Designing a nanobody against a Campylobacterota phosphoesterase

An arginine in a surface loop is the most distinctive residue of this site on the target, a phosphoesterase from Campylobacterota. It shares the site with acidic side chains, exposed backbone and a hydrophobic patch of isoleucine and proline.

Target sequence: MNIGVISDTHDRVDFTREAVEKLKSFDIEILIHAGDIGEKVCRYLDGLDIPVIAVFGNTDSAHLLECCSRVNLQKQPYYFTIKNTTFKLMHQPYYLTPDTDIVIYGHLHKFECQKAKALFLNPGEVCAREKPRIESALLELESKNVTYIYKDLENDTWMEERVCA

Starting nanobody: QVQLQESGGGLVQAGGSLRLSCAASAAIFRSHDMGWYRQAPGKERAAAAAAKLDGTPLAADSVKGRFTISRDNAKNTVYLQMNSLKPEDTAVYYCAAWTNGPDFELYWGQGTQVTVSS

Predicted structure:
């Protein structure tokens, strides 16, 4: 089972569409969003034909519940299970205890991946605010393999890097 | 426990049509988005269409205009009408159901084979 993971879209619908379409080329079954979504991006996600699991980020208002009622949008930290694998999803990294199999966070605009007692994953930023990259992660659920997937905006090239091996 | 039951798969010539059915319990049907995924030989399972709980139909770009998804509230059933079938539509088709609430659930059916001959 392939899972797409994104964060910090900050209403960049153009970049978010590119990231989601790239992730869909890997046949993702679920999309996870670690927050700082934006209203326009949330409306885009509402139209996806797969489950979308998300948390509010620090820039998101409760108004998003009216914009994208078909997104599973929850307050952080959000605990859920996929095929007996436990997840904790947050935006701000205030809940980084290894109490689930996989811990996903955003906010820092920095791709981070570490295998310890849990898999800790920050998928980076889609909005390309801190660096000229559209960043995302591909998570293979059963193996817990993570692929860093990004578009370098300076040379318009997609790159893929297996990480957390 | 089987929560979703697919039917209507089979062998069809290119350009033909099939209608897939997915029966759900009343509890699942009234509380879940439902959709169809397909797995072609040697590929990962991918989304094909979704019927959102509010009745909104969605289709993947690869099947848009050819596949139509619908919900039958009287029979607690989702249908996938597949028209203008191509050999690349050959796959096992899985019904799926998921929630968008705090208690996330995702169910899969057992799958039904669709084979499109050239």
């Amino acid at each position: 089972m392939n899972i797409g993971v994104i964060s910090d879209t900050h209403d960049r619908v153009d970049f978010t569409r590119e990231a989601v379409e790239k992730l869909k080329s890997f046949d993702i079954e679920i999309l996870i969003h670690a927050g700082d979504i934006g209203e326009k991006v949330c409306r885009y996600l509402d139209g996806l034909d797969i489950p979308v699991i998300a948390v509010f980020g620090n820039t998101d208002s409760a108004h998003l519940l009216e914009c994208c009622s078909r997104v599973n949008l929850q307050k952080q930290p959000y605990y859920f299970t996929i095929k007996n694998t436990t997840f904790k999803l947050m935006h701000q990294p205030y809940y980084l205890t290894p109490d689930t199999d996989i811990v996903i966070y955003g906010h820092l605009h920095k791709f981070e991946c570490q295998k310890a007692k849990a898999l800790f994953l920050n998928p980076g930023e889609v909005c390309a605010r801190e660096k000229p990259r559209i960043e995302s992660a591909l998570l293979e659920l059963e193996s817990k393999n993570v692929t860093y997937i990004y578009k370098d905006l300076e040379n318009d090239t997609w790159m893929e890097e297996r990480v957390c091996a | 426990q089987v929560q979703l039951q697919e039917s209507g798969g089979g062998l069809v010539q290119a350009g033909g049509s099939l209608r897939l059915s997915c029966a759900a319990s009343a509890a699942i049907f009234r509380s879940h988005d439902m959709g169809w995924y397909r797995q072609a030989p040697g590929k990962e399972r991918a989304a094909a269409a979704a019927a959102k709980l509010d009745g909104t139909p969605l289709a993947a770009d690869s099947v848009k205009g050819r596949f139509t998804i619908s919900r039958d509230n009287a029979k607690n059933t989702v249908y996938l009408q597949m028209n203008s079938l191509k050999p690349e539509d050959t796959a096992v088709y899985y019904c799926a159901a998921w929630t968008n609430g705090p208690d996330f659930e995702l169910y899969w059916g057992q799958g039904t084979q669709v084979t499109v001959s050239s």

All structures and binding outcomes here are computational estimates, and none has been measured. Residues are numbered sequentially along each chain, not by an antibody scheme. Each trial mutates the template, meaning the best binder so far, and is compared with it.

Trial 1. In the binder's CDR2, Lys52 hydrogen-bonds to the backbone of target Leu48 and lies against target Arg70. What does p.Lys52Arg do? Prediction: The mutation is predicted to diminish binding, so the template stays. Arg52 bonds to the backbone of target Asp46 instead and still touches Arg70, while binder Asn100 loses its hydrogen bond to the Arg70 backbone. Repulsion between the two closely spaced arginines is a likely cost.

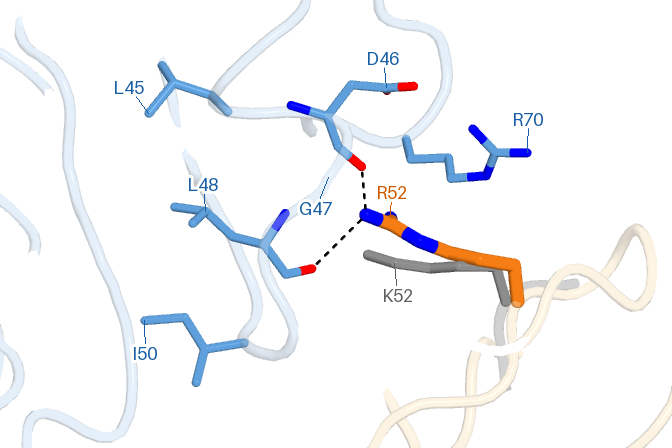
Close-up of p.Lys52Arg, with the old side chain gray, the new one orange, and target residues, including Asp46, Leu48 and Arg70, blue. In every panel, a dashed line is a polar contact in that particular model; only those that persist from model to model count as bonds in the text.

Trial 2. Can a neutral amide, introduced by p.Lys52Gln, take over the lysine's contacts with target Leu48 and Arg70? Prediction: Glutamine is predicted to destabilize the complex greatly, and Lys52 remains. No reliable binding arrangement emerges. Since arginine also falls short, the site may suit lysine's particular combination of reach and a compact charged tip.

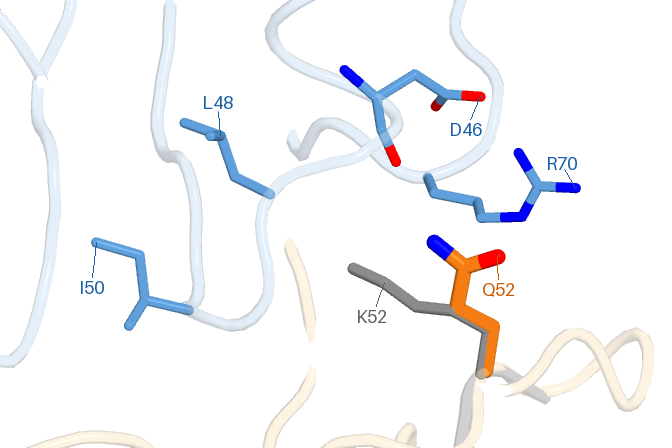
The p.Lys52Gln variant laid onto the template's pose, near target Asp46, Leu48 and Arg70.

Trial 3. Asn100 in the binder's CDR3 hydrogen-bonds to the backbone of target Arg70 and touches both Arg70 and Asn72. How does p.Asn100Tyr fare? Prediction: It is predicted to diminish binding sharply and is dropped. The variant cannot be placed with confidence, perhaps because an aromatic ring is too bulky for a position so close to the target's backbone.

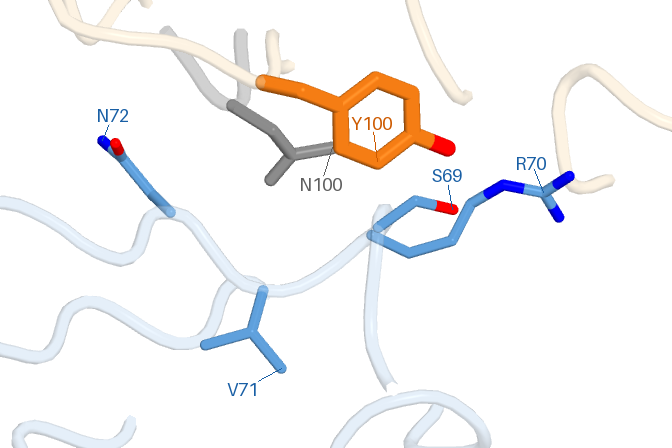
The mutation p.Asn100Tyr beside target Ser69, Arg70, Val71 and Asn72.

Trial 4. Binder Ala50, in CDR2, rests against target Asp49. What happens when p.Ala50Arg puts a positive charge near this acid? Prediction: Arginine is predicted to destabilize the complex severely, so alanine is kept. Its contacts are uncertain, but a lack of room could outweigh any attraction between opposite charges.

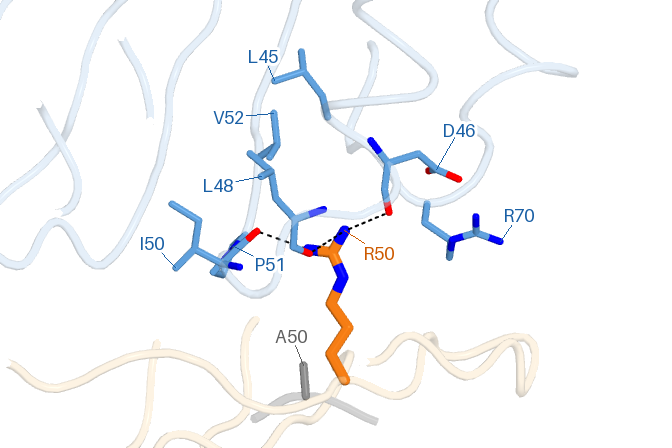
A view of p.Ala50Arg with target residues including Asp46, Leu48, Ile50 and Arg70.

Trial 5. Gly101 in the binder's CDR3 uses its backbone to hydrogen-bond to target Asn72. What follows from p.Gly101Ser? Prediction: Serine is predicted to boost binding and joins the template. The backbone bond persists, and elsewhere binder Asp54 now packs against target Arg70. The serine side chain makes no new contact that explains the gain, though it may steady the loop by being less flexible than glycine.

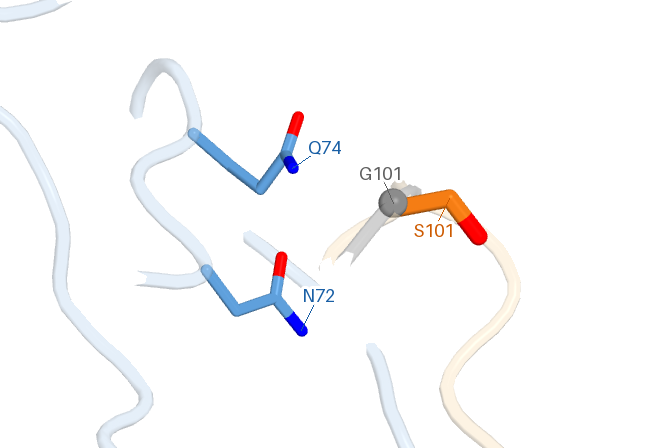
The mutation p.Gly101Ser with target Asn72 and Gln74.

Trial 6. With Ser101 in place, what does p.Ala50Lys do to the binder's contact with target Asp49? Prediction: This mutation is predicted to diminish binding greatly and is set aside. Modelling yields no dependable complex. Lysine is slimmer than arginine but probably still too long for the space alanine occupies.

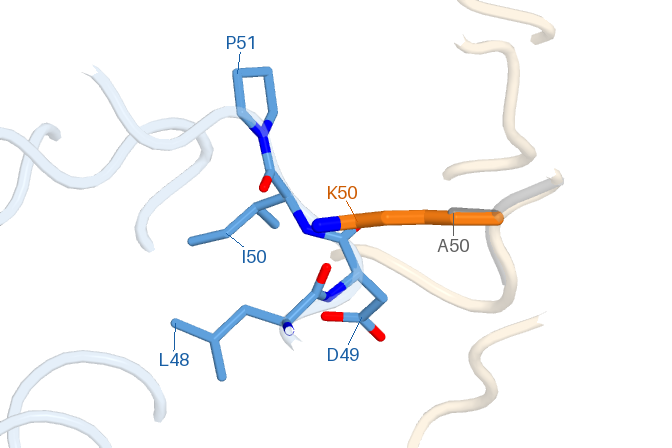
The p.Ala50Lys variant overlaid on the template's pose, beside target Leu48, Asp49, Ile50 and Pro51.

Trial 7. Binder Asn100 now touches target Arg70, Val71 and Asn72, and still bonds to the Arg70 backbone. What comes of lengthening it by one carbon with p.Asn100Gln? Prediction: The longer amide is predicted to destabilize the complex strongly, leaving the template unchanged. Its placement is unresolved. Because the amide chemistry is preserved, the result suggests that length matters here.

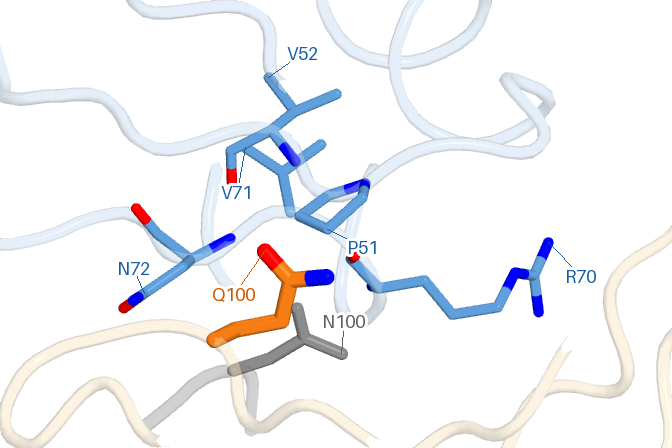
The p.Asn100Gln variant set on the template's pose, near target Arg70, Val71 and Asn72.

Trial 8. Aspartate has nearly the shape of asparagine but carries a negative charge. How does p.Asn100Asp suit the same stretch of target, Arg70 to Asn72? Prediction: It is predicted to diminish binding steeply, and Asn100 stays. There is no trustworthy structure to inspect. Aspartate cannot donate a side-chain hydrogen bond to a backbone carbonyl, so this position may need both asparagine's size and its neutral amide.

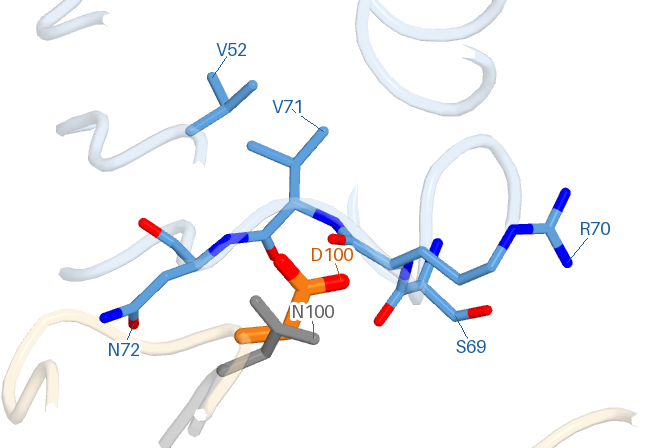
The p.Asn100Asp variant laid onto the template's pose, with target Val52 and Ser69 through Asn72.

Trial 9. Phe104 in the binder's CDR3 sits against target Pro51 and Ile53. What is the effect of adding a hydroxyl through p.Phe104Tyr? Prediction: Tyrosine is predicted to destabilize the complex greatly and is not kept. The binding geometry is uncertain, but a hydroxyl could be hard to accommodate in hydrophobic surroundings, where it needs both space and a polar partner.

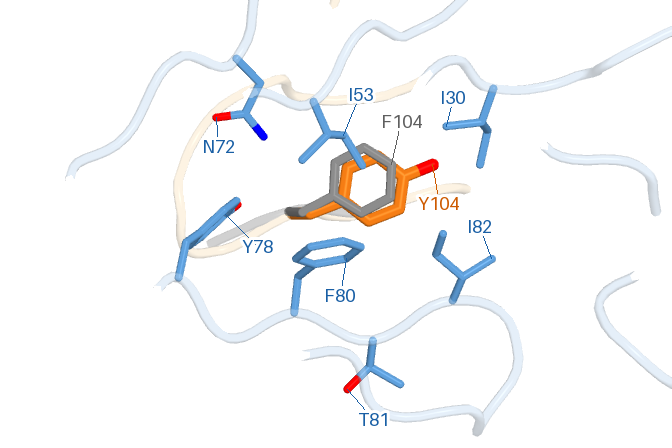
The p.Phe104Tyr variant overlaid on the template's pose, near target Ile30, Ile53, Tyr78 and Phe80.

Trial 10. What if p.Ala50Leu gives the binder a larger, uncharged side chain where alanine meets target Asp49? Prediction: Leucine is predicted to diminish binding severely, so the template stands. Again, no convincing arrangement appears. With arginine, lysine and leucine all disfavored, size is a likelier explanation than charge.

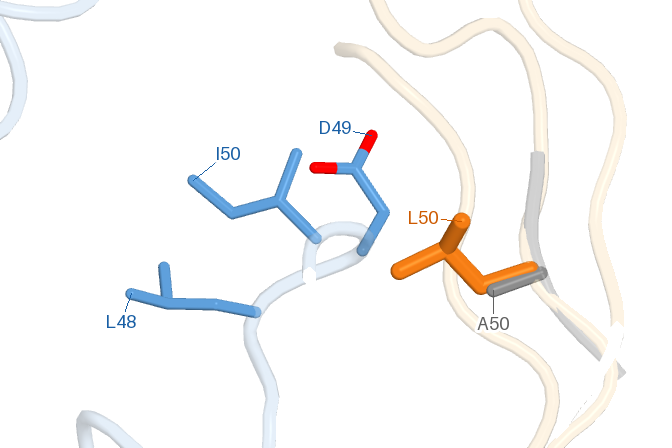
The p.Ala50Leu variant set on the template's pose, beside target Leu48, Asp49 and Ile50.

Trial 11. Can a smaller hydrophobic residue, from p.Phe104Leu, replace the binder's ring against target Pro51 and Ile53? Prediction: The swap is predicted to destabilize the complex strongly, and Phe104 remains. The new contacts cannot be assigned reliably. Leucine may cover too little of a patch that suits a flat ring.

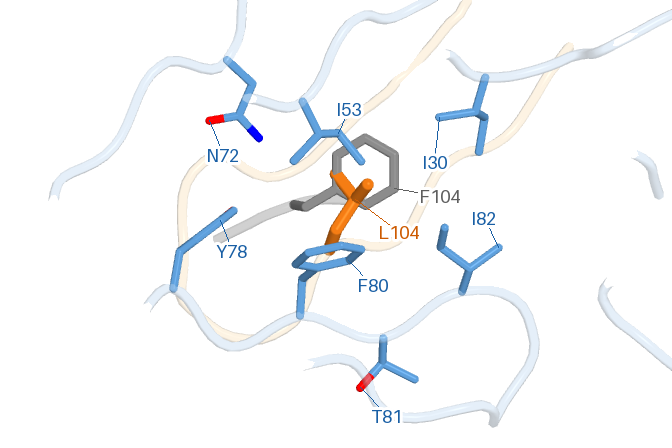
The mutation p.Phe104Leu with target residues including Ile30, Ile53, Tyr78 and Phe80.

Trial 12. Asp54 in the binder's CDR2 packs against target Arg70 and forms a salt bridge with it. What does the longer acid of p.Asp54Glu bring? Prediction: Glutamate is predicted to stabilize the complex greatly and enters the template. Glu54 gives up the salt bridge, keeps touching Arg70 and hydrogen-bonds to target Ser69. Binder Asp33 now forms a salt bridge with Arg70, binder Leu53 packs against that arginine, and binder Lys52 adds a bond to the backbone of target Asp46. Binder Thr56 and Asn100 lose their hydrogen bonds to Arg70. The benefit probably comes from this wider rearrangement around the arginine.

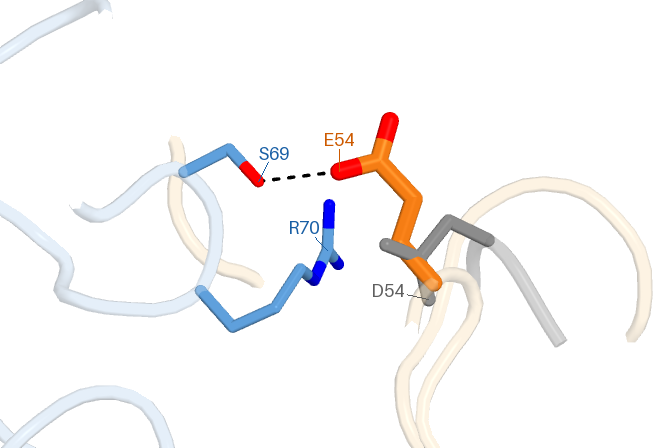
The mutation p.Asp54Glu beside target Ser69 and Arg70.

Trial 13. On the template carrying Glu54 and Ser101, CDR2 residue Leu58 touches target Asp49. How does p.Leu58Phe compare? Prediction: It is predicted to diminish binding sharply and is discarded. Phe58 still touches Asp49, and binder Ala47 gains a contact with the same residue. These contacts do not explain the loss.

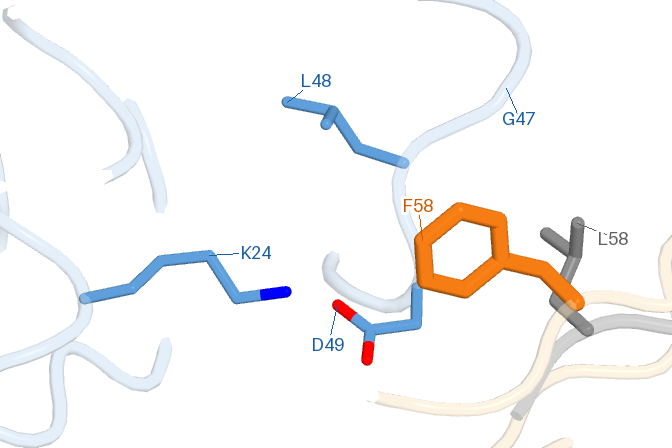
A view of p.Leu58Phe with target Lys24, Gly47, Leu48 and Asp49.

Trial 14. Binder Phe104 still lies against target Pro51 and Ile53. What does p.Phe104Leu do now that Glu54 is present? Prediction: Once more it is predicted to destabilize the complex greatly, so phenylalanine stays. Leu104 reaches Ile53 but not Pro51. Binder Glu54, Leu106 and Trp108 also lose their packing against target Arg70, Ile30 and Glu29, respectively, suggesting that the ring helps seat the wider interface.

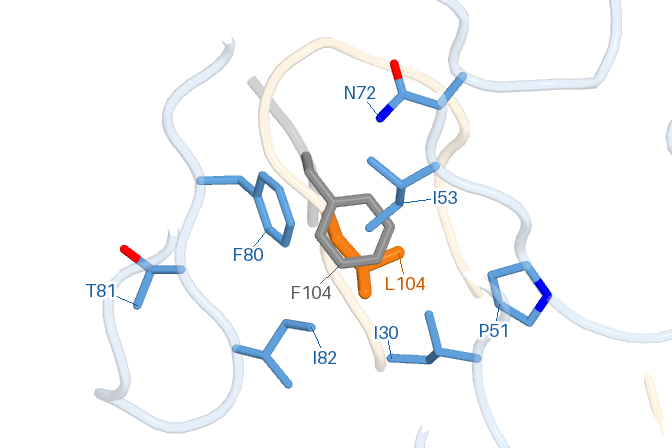
The mutation p.Phe104Leu near target Ile30, Pro51, Ile53 and Phe80.

Trial 15. Thr99 in the binder's CDR3 only grazes target Asn72. Does p.Thr99Asp make a difference? Prediction: Aspartate is predicted to diminish binding greatly and is not adopted. Asp99 likewise makes little contact, but its neighbors change partners. Binder Asn100 gains hydrogen bonds with target Ser69 and Gln74 and loses contact with target Val71, while binder Ser101 loses a backbone bond to target Tyr78. The cost may be indirect, arising from an altered CDR3 shape.

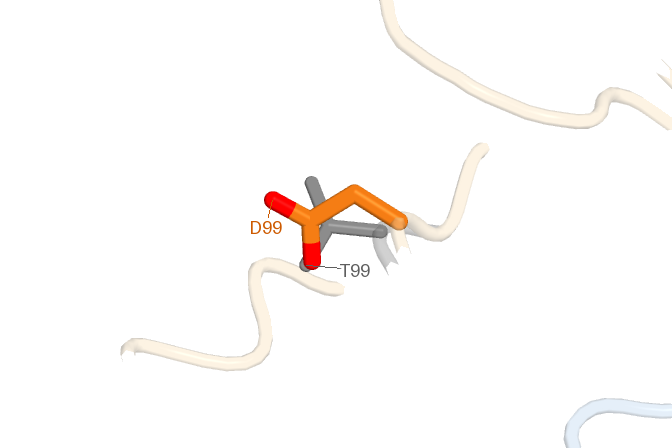
Close-up of p.Thr99Asp, with no target residue near enough to be drawn.

Trial 16. What happens when p.Phe104Trp enlarges the binder's ring over target Pro51 and Ile53? Prediction: Tryptophan is predicted to destabilize the complex severely, and the template is retained. No well-defined complex results. The double ring may be too large, which, alongside tyrosine and leucine, points to a close fit for phenylalanine.

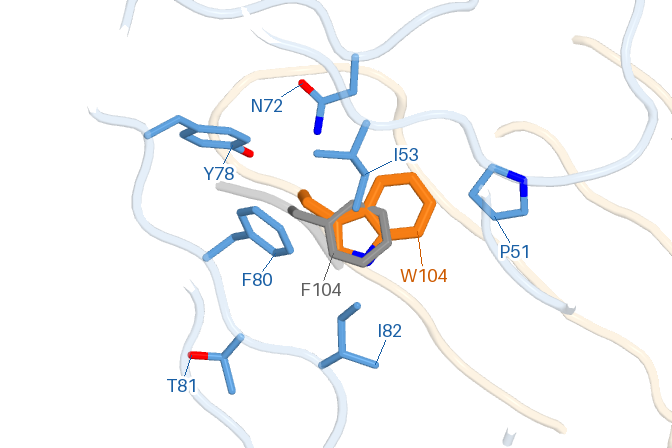
The p.Phe104Trp variant laid onto the template's pose, near target Pro51, Ile53, Tyr78 and Phe80.

The best design overall carries p.Asp54Glu and p.Gly101Ser. Together they are predicted to boost binding greatly over the starting nanobody, and the interface is modelled with confidence.

Final nanobody: QVQLQESGGGLVQAGGSLRLSCAASAAIFRSHDMGWYRQAPGKERAAAAAAKLEGTPLAADSVKGRFTISRDNAKNTVYLQMNSLKPEDTAVYYCAAWTNSPDFELYWGQGTQVTVSS

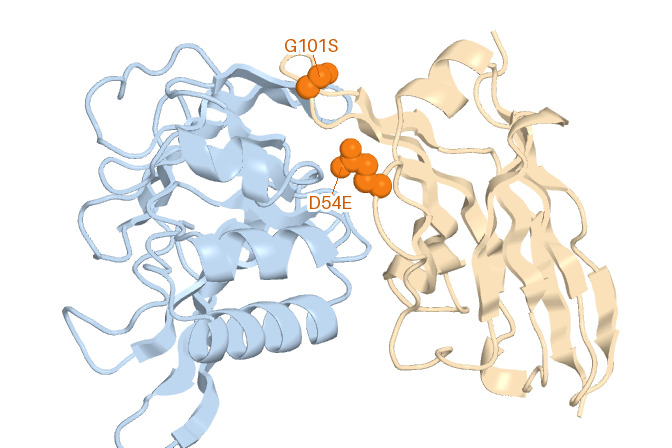
The whole final complex, with the target pale blue, the binder pale orange, and the changed side chains, Glu54 and Ser101, as orange spheres.

For this target, the predictions favor a binder that surrounds target Arg70, with Asp33 supplying the opposite charge and Lys52, Leu53, Glu54 and Asn100 packing around it. Lysine at 52 reaches the backbone of target Asp46 and Leu48, and glutamate at 54 reaches target Ser69. In CDR3 they favor a short neutral amide at 100, serine over glycine at 101, and phenylalanine at 104 against target Pro51 and Ile53. Binder Trp98 covers target Ile50 and Pro51, and framework residues Tyr37, Arg45 and Trp108 engage target Glu29, although no trial tests these positions.

The predictions disfavor enlarging binder Ala50, replacing Lys52 with arginine or glutamine, and placing phenylalanine at 58 or aspartate at 99. At Asn100 and Phe104, even close chemical relatives are predicted to diminish binding greatly, so both are best kept as they are.